# Fitting a nanobody to a Treponema DUF2442 protein

The chosen site on this DUF2442 domain-containing protein from Treponema poses a mixed chemical problem: aromatic side chains that favor burial lie among acids and bases that need water or polar partners. No affinity was measured here; all structures and outcomes are computed predictions.

Target: MPNTVEYYISKGFDSKAASYFASGRRKPVNVVPQDSFRLIITFDNNEKRLLDMSSYIQKGNVYYILSDKSIFNRCYIDSDGSVCWDKDPNIDSEKDWSNKIDIGADNCYLESKALC

Starting nanobody: QVQLVESGGGLVQAGGSLRLSCAVSGRTSSISIAGWFRQAPGKEREFVATIFLSDDSTLYADSVKGRFTISRDTAKNMVFLQMNSLKIEDTALYYCAVSDFPGGPQDSLDLFADYWGQGTQVTVSS

Computed backbone of the complex, before any changes:
């Protein structure tokens, strides 16, 4: 049966990802930067979750530019539901797509923790 | 948003070769996996090949293993499918797809890929 945990397990998803896909994929609708490279993300089902970006922000990683707090704090959500940053705020990322850093909706959900 | 444009399809004789290209544009920094699928008339779409962009590890459908090679060019955001020793049964519309979710199974990219091309036709004649 599509849309069951058992279906996604049978397709090779691990239990966490299978539960997520079976319950329905989520898209961010709001993001608020916090101290220590954390984000509060509100999803399209009104769920609020905390994403800790510090494991992403390491030398040699595309996300390392976010170690600059002025860049990190300018996060936004694009039309695809990805959490995004512009490397240079004076460059139009629609004209120069290499200016854009993003993390997709599924990763935002699966790598975050419920905010209690 | 991410756009995918396939090219390189055409008519070729059995035993011949073609190289398909997929140009990926837009916000590509988080793309983690790319793949090729194909659909022949009257048949369900099937997995052909995938590549993880982090380490270039690949997976192929048994029907194409040893004949097809998936590859990519990181500087140009291009994904390729080199198809050698083509058979009549390789005739299909070939699609590329990408995902920014690295946690899904490599042979089931169609279940979590949100970005697909329109396809390029490959026709193998005798």
């Amino acid at each position: 049966m599509p849309n069951t945990v058992e279906y996604y397990i049978s397709k090779g998803f691990d239990s966490k990802a299978a539960s997520y896909f079976a319950s329905g994929r989520r898209k961010p609708v709001n993001v608020v930067p916090q101290d220590s490279f954390r984000l509060i993300i509100t999803f399209d089902n009104n769920e609020k979750r905390l994403l800790d970006m510090s494991s992403y922000i390491q030398k040699g990683n595309v996300y390392y530019i976010l170690s600059d707090k002025s860049i990190f704090n300018r996060c936004y959500i694009d039309s695809d539901g990805s959490v995004c940053w512009d490397k240079d705020p004076n460059i139009d990322s629609e004209k120069d797509w290499s200016n854009k850093i993003d993390i997709g909706a599924d990763n935002c959900y699966l790598e975050s923790k419920a905010l209690c | 948003q991410v756009q995918l444009v396939e090219s390189g399809g055409g008519l070729v004789q059995a035993g011949g070769s073609l190289r398909l290209s997929c140009a990926v544009s837009g916000r590509t920094s988080s793309i983690s996996i790319a793949g090729w699928f194909r659909q022949a008339p009257g048949k369900e779409r099937e997995f052909v090949a995938t590549i993880f962009l982090s380490d270039d590890s690949t997976l192929y459908a048994d029907s194409v293993k040893g004949r097809f090679t998936i590859s990519r060019d990181t500087a140009k955001n291009m994904v390729f499918l080199q198809m050698n020793s083509l058979k009549i049964e390789d005739t299909a519309l070939y699609y590329c797809a990408v995902s920014d979710f690295p946690g899904g199974p490599q042979d089931s990219l169609d279940l979590f890929a949100d970005y697909w091309g329109q396809g390029t036709q490959v026709t193998v004649s005798s």

Numbering is sequential along each chain rather than by an antibody scheme. Every edit was made in the binder, on the best design so far.

## CDR1 and CDR3 contacts

The first mutant carried leucine in place of Ser30 and phenylalanine in place of Gly104, and the predicted result was a large loss of binding relative to the start. Ser30 in CDR1 had hydrogen-bonded to target Asp102, which a leucine side chain cannot do, while Gly104 in CDR3 had only grazed target Phe13. No reliable complex emerged to show which edit mattered.

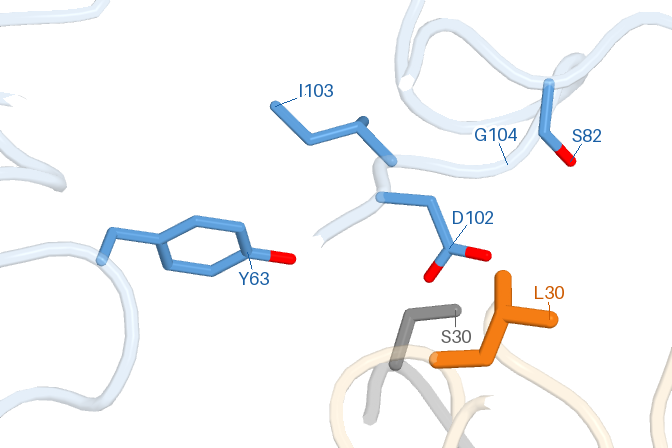
Leucine in place of Ser30 near target Tyr63, Ser82 and Asp102, with the old side chain gray, the new one orange and target residues blue. The close-ups each come from a single predicted structure, whose polar contacts are dashed; the discussion ignores those that don't recur across predictions.

Tryptophan in place of Ser29, with arginine in place of Tyr115, impaired predicted binding. Ser29 had hydrogen-bonded to target Asp102 and the Lys100 backbone; tryptophan kept neither bond, and neighboring Ser30 lost one to Asp102. Arg115's new salt bridge to target Asp80 apparently did not compensate.

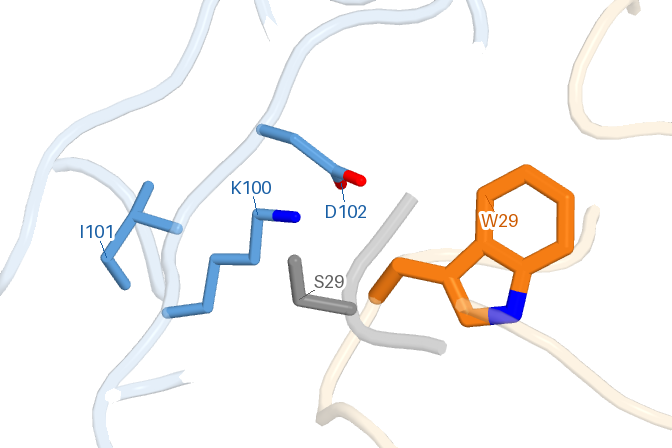
Tryptophan in place of Ser29 beside target Lys100, Ile101 and Asp102.

A mutant with valine in place of Gly26, glutamine in place of Phe101, and glutamate in place of both Phe112 and Asp114 was predicted to bind far more weakly. The two phenylalanines had covered target Phe13, Phe21 and Leu110, a greasy surface probably ill suited to polar replacements. The complex could not be modelled with confidence.

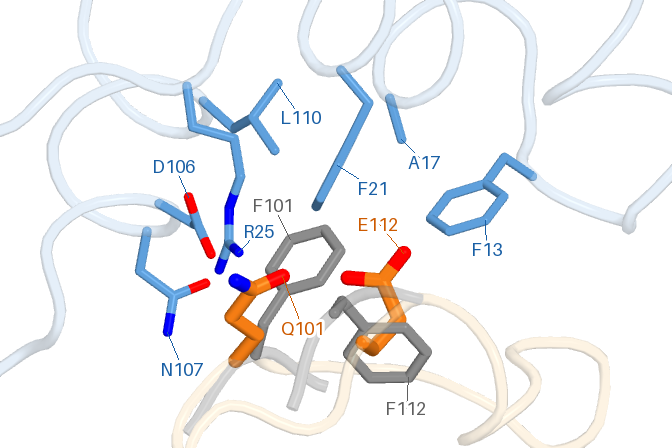
Glutamine in place of Phe101 and glutamate in place of Phe112, overlaid on the earlier pose near target Phe13, Phe21 and Leu110.

Phenylalanine in place of Leu111, with glutamate in place of Asp114, yielded a much looser predicted binder, with no dependable pose. Leu111 had rested against target Lys11 and Phe13, and Asp114 had paired with target Arg25. Even conservative edits change shape and reach, and either could have spoiled the fit.

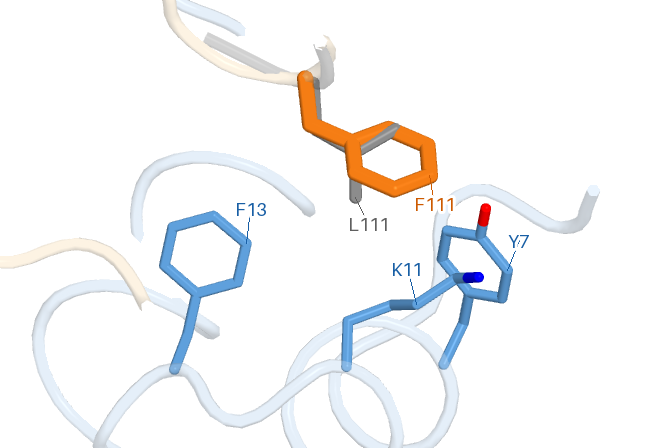
Phenylalanine in place of Leu111 beside target Tyr7, Lys11 and Phe13.

With histidine in place of Ser29 and serine in place of Asp100, predicted binding improved. Histidine kept hydrogen bonding to target Asp102 and added packing against Val62, Tyr63 and Ile101. Serine removed a negative charge near target Asp106, plausibly easing repulsion. Both edits were carried forward.

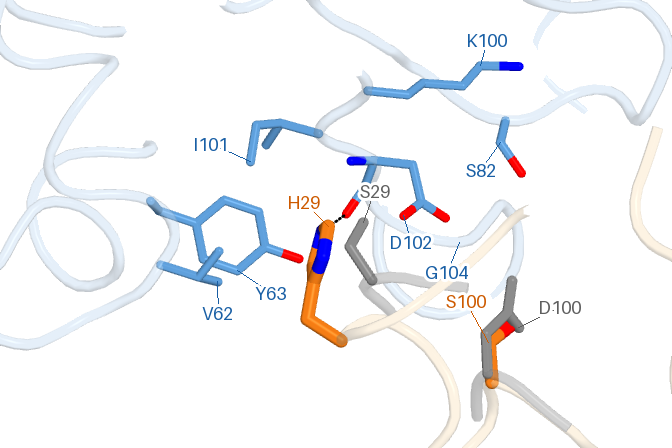
Histidine in place of Ser29 and serine in place of Asp100, with target Val62, Tyr63, Asp102 and Gly104.

## The aromatic patch and its edges

Leucine in place of Pro105 and valine in place of Phe112 sent predicted binding down against the best design so far. Leucine gained a backbone hydrogen bond to target Lys11 but gave up proline's contact with Phe13. Valine still reached target Phe13 and Phe21, though presumably with less surface than a ring.

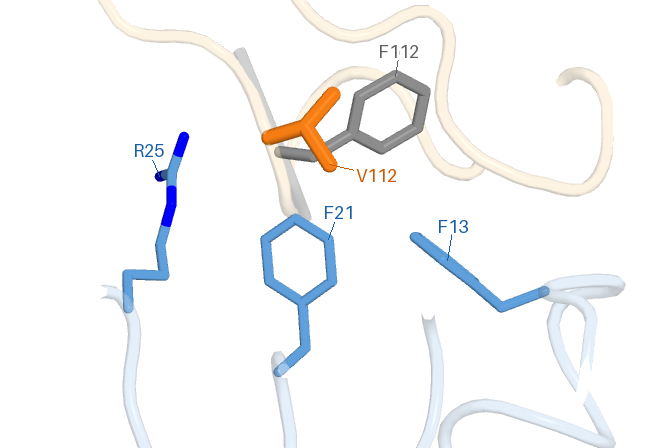
Valine in place of Phe112 beside target Phe13, Phe21 and Arg25.

For alanine in place of Gly26 with isoleucine in place of Phe101, the prediction was a large loss, without a trustworthy pose. Phe101 had spanned target Phe13, Ala17, Phe21, Asp106 and Leu110. A branched side chain may not substitute for a flat ring there, although the alanine could also have contributed.

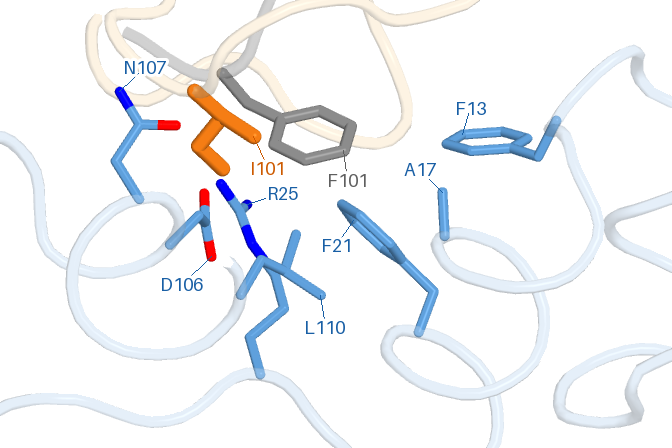
Isoleucine in place of Phe101, overlaid on the earlier pose near target Phe13, Phe21 and Leu110.

Threonine in place of Arg27, valine in place of both Pro102 and Phe112, and tyrosine in place of Ser108 greatly impaired predicted binding. Arg27 had formed salt bridges with target Asp78, Asp80 and Asp102; short, neutral threonine formed none. The binder shifted, and its His29 left target Val62.

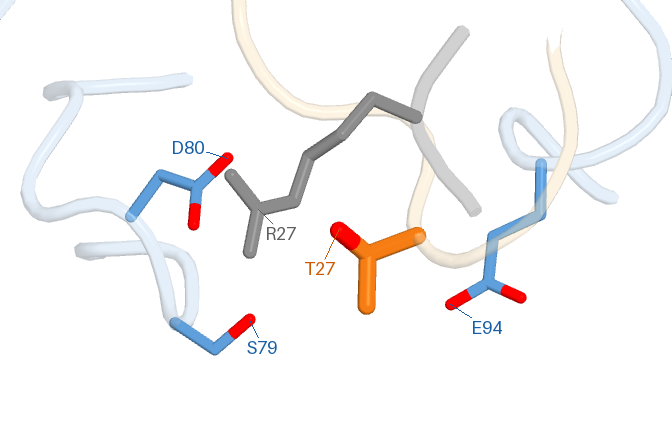
Threonine in place of Arg27 near target Ser79, Asp80 and Glu94, with the old binder overlaid on the new pose.

A mutant with tyrosine in place of Phe101 and arginine in place of Pro102 was predicted to bind more strongly. Tyrosine kept a ring against target Phe21 and Leu110. Where proline had only brushed target Asn107, arginine packed against it, bonded to it through the backbone, hydrogen-bonded to Tyr56 and formed a salt bridge with Glu111. Both edits were kept.

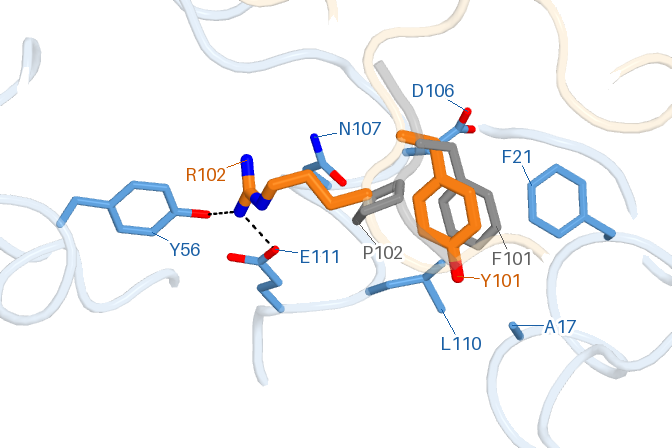
Tyrosine in place of Phe101 and arginine in place of Pro102, with target Phe21, Tyr56, Asn107 and Glu111.

Threonine in place of Gly104, with valine in place of Leu111, yielded a far looser predicted binder. Valine lost leucine's contact with target Tyr7, and threonine made no lasting contact. These small differences hardly explain the loss; the loop may have needed glycine's backbone freedom.

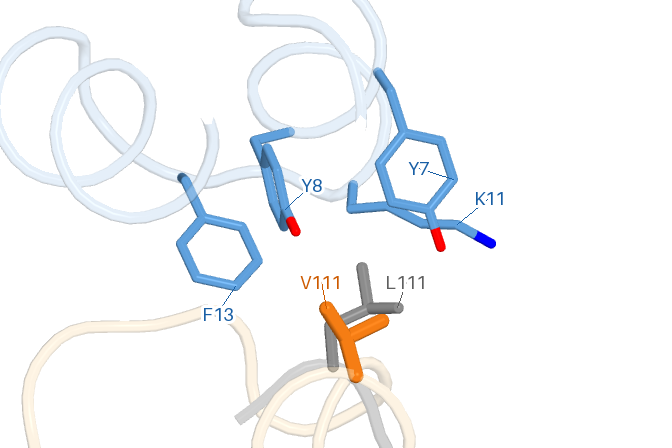
Valine in place of Leu111 beside target Tyr7, Tyr8, Lys11 and Phe13.

## Charged and polar contacts across the site

With phenylalanine in place of Arg27, isoleucine in place of Tyr101, tyrosine in place of Pro105 and leucine in place of Asp107, predicted binding deteriorated sharply. The edits removed both a charge facing the target's aspartates and the ring on its Phe21. No credible pose remained to separate their effects.

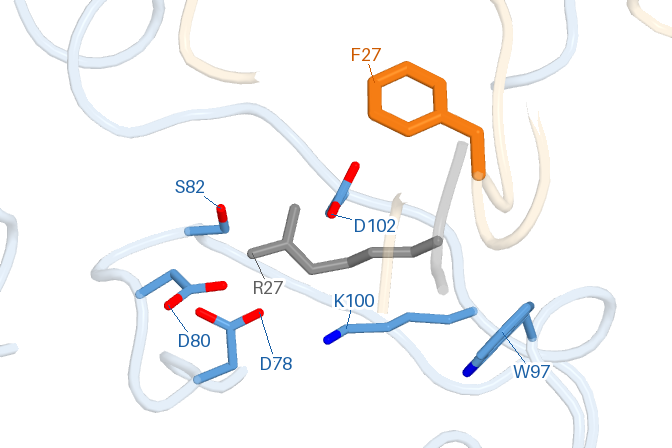
Phenylalanine in place of Arg27 near target Asp78, Asp80 and Asp102.

Leucine in place of Gly26, aspartate in place of Ser100, tyrosine in place of Arg102 and glutamine in place of Tyr115 brought predicted binding down. Tyr102 kept the hydrogen bonds to target Tyr56 and Asn107 but not the salt bridge to Glu111, and Gln115 lost the bond to target Asp80. Restoring an acid at position 100, facing an acidic surface, may also have hurt.

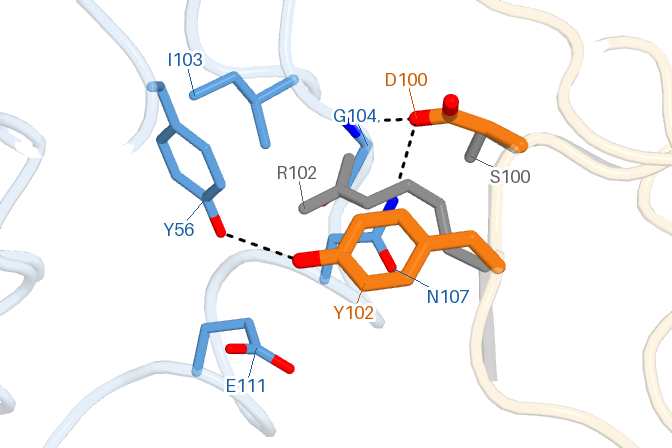
Tyrosine in place of Arg102 and aspartate in place of Ser100, with target Tyr56, Gly104, Asn107 and Glu111.

For arginine in place of His29, threonine in place of Arg102, glycine in place of Pro105 and aspartate in place of Ala113, the predicted result was a large loss. His29 had fitted against target Val62 and Ile101, Arg102 had reached Glu111, and Pro105 had covered Phe13. Three packing side chains changed at once, and the modelled complex was too uncertain to single one out.

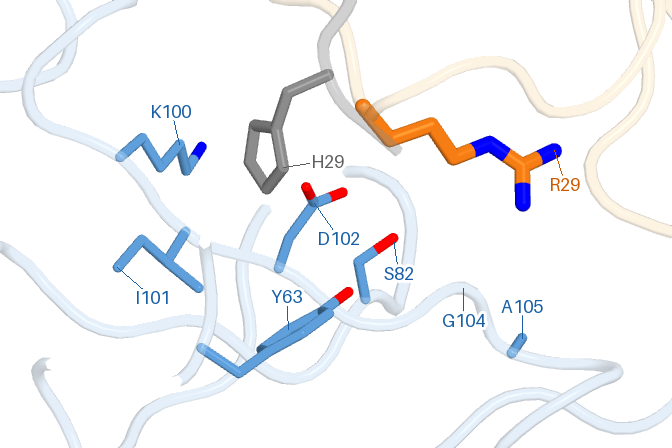
Arginine in place of His29, overlaid on the earlier pose near target Tyr63, Ile101 and Asp102.

Phenylalanine in place of Gly26, with proline in place of Arg102, had little effect on predicted binding and was not kept. Phenylalanine only skimmed target Trp97, proline gave up arginine's bonds, and binder Arg27 lost salt bridges to target Asp78 and Asp80. The contacts do not explain this parity, which cautions against crediting Arg102 alone for the earlier gain.

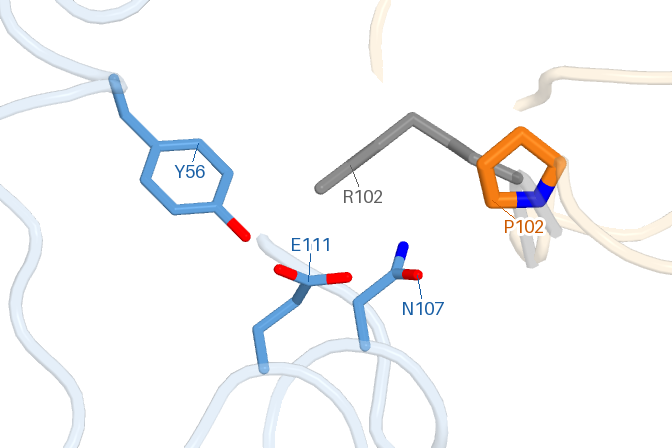
Proline in place of Arg102 beside target Tyr56, Asn107 and Glu111.

A mutant with methionine in place of Arg27 and tryptophan in place of Ala113 was predicted to bind far more weakly and found no convincing pose. Methionine lacked arginine's charge for the target's aspartates, while tryptophan may have been too bulky where alanine had just met target Arg25.

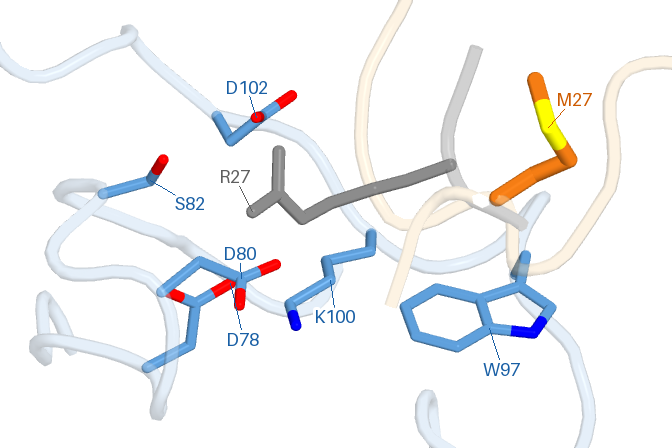
Methionine in place of Arg27, overlaid on the earlier pose near target Asp78, Asp80 and Asp102.

Methionine in place of Ala34, tryptophan in place of Leu53, arginine in place of Ser100 and aspartate in place of Leu111 yielded a tighter predicted binder. The first two made no persistent target contact. Arg100 added a salt bridge to target Asp102. Asp111 still packed against target Tyr7, Tyr8 and Phe13, but also hydrogen-bonded to Tyr7 and paired with Lys11. Binder Thr28 engaged target Asp102, while Arg27 let go of Asp78 and Asp80. Charge matching plausibly helped, and all four edits were carried forward.

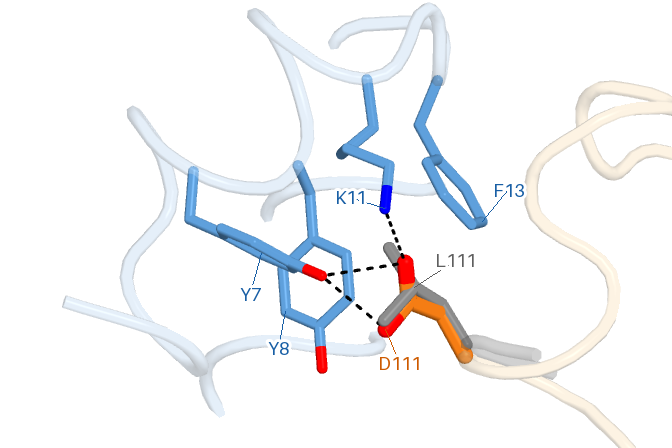
Aspartate in place of Leu111 beside target Tyr7, Tyr8, Lys11 and Phe13.

With arginine in place of Gly26 and aspartate in place of Tyr115, predicted binding stayed about the same, and neither edit was kept. Aspartate lost tyrosine's hold on target Asp80, but binder Arg100 gained a salt bridge to that acid and Arg26 packed against target Trp97. These changes may have cancelled out.

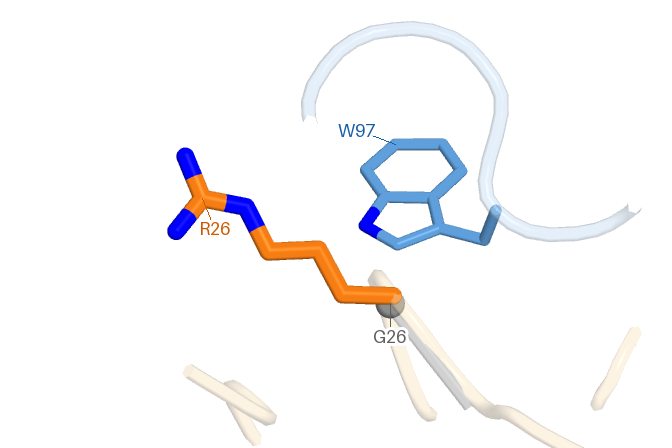
Arginine in place of Gly26 beside target Trp97.

## The whole interface

The best design overall carried His29, Met34, Trp53, Arg100, Tyr101, Arg102 and Asp111. It had a confidently modelled interface and was predicted to bind far better than the start.

Final nanobody: QVQLVESGGGLVQAGGSLRLSCAVSGRTHSISIMGWFRQAPGKEREFVATIFWSDDSTLYADSVKGRFTISRDTAKNMVFLQMNSLKIEDTALYYCAVSRYRGGPQDSLDDFADYWGQGTQVTVSS

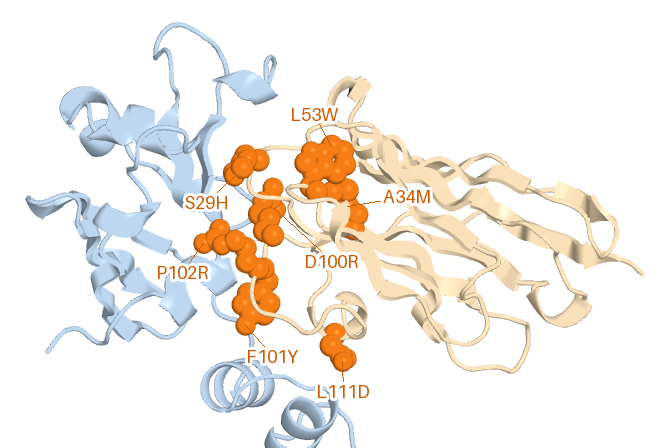
The final complex, with the target pale blue, the binder pale orange and side chains that differ from the start as orange spheres.

Because edits always came in groups, the preferences remain inferences. The predictions favor aromatic rings at binder positions 101 and 112 and proline at 105, covering target Phe13, Phe21 and Leu110. Around that core they favor complementary charges: Arg100 for target Asp102, Asp111 for Lys11, Asp114 for Arg25 and, less certainly, Arg102 for Glu111. In CDR1 they favor Thr28 and Ser30 hydrogen-bonding to target Asp102, with His29 against Val62 and Tyr63.

They argue against losing either ring, placing an acid at 100, putting tryptophan or arginine at 29, or replacing Gly104. Arg27 also seems worth keeping: every mutant without it fared far worse in the predictions, although its own salt bridges did not appear essential.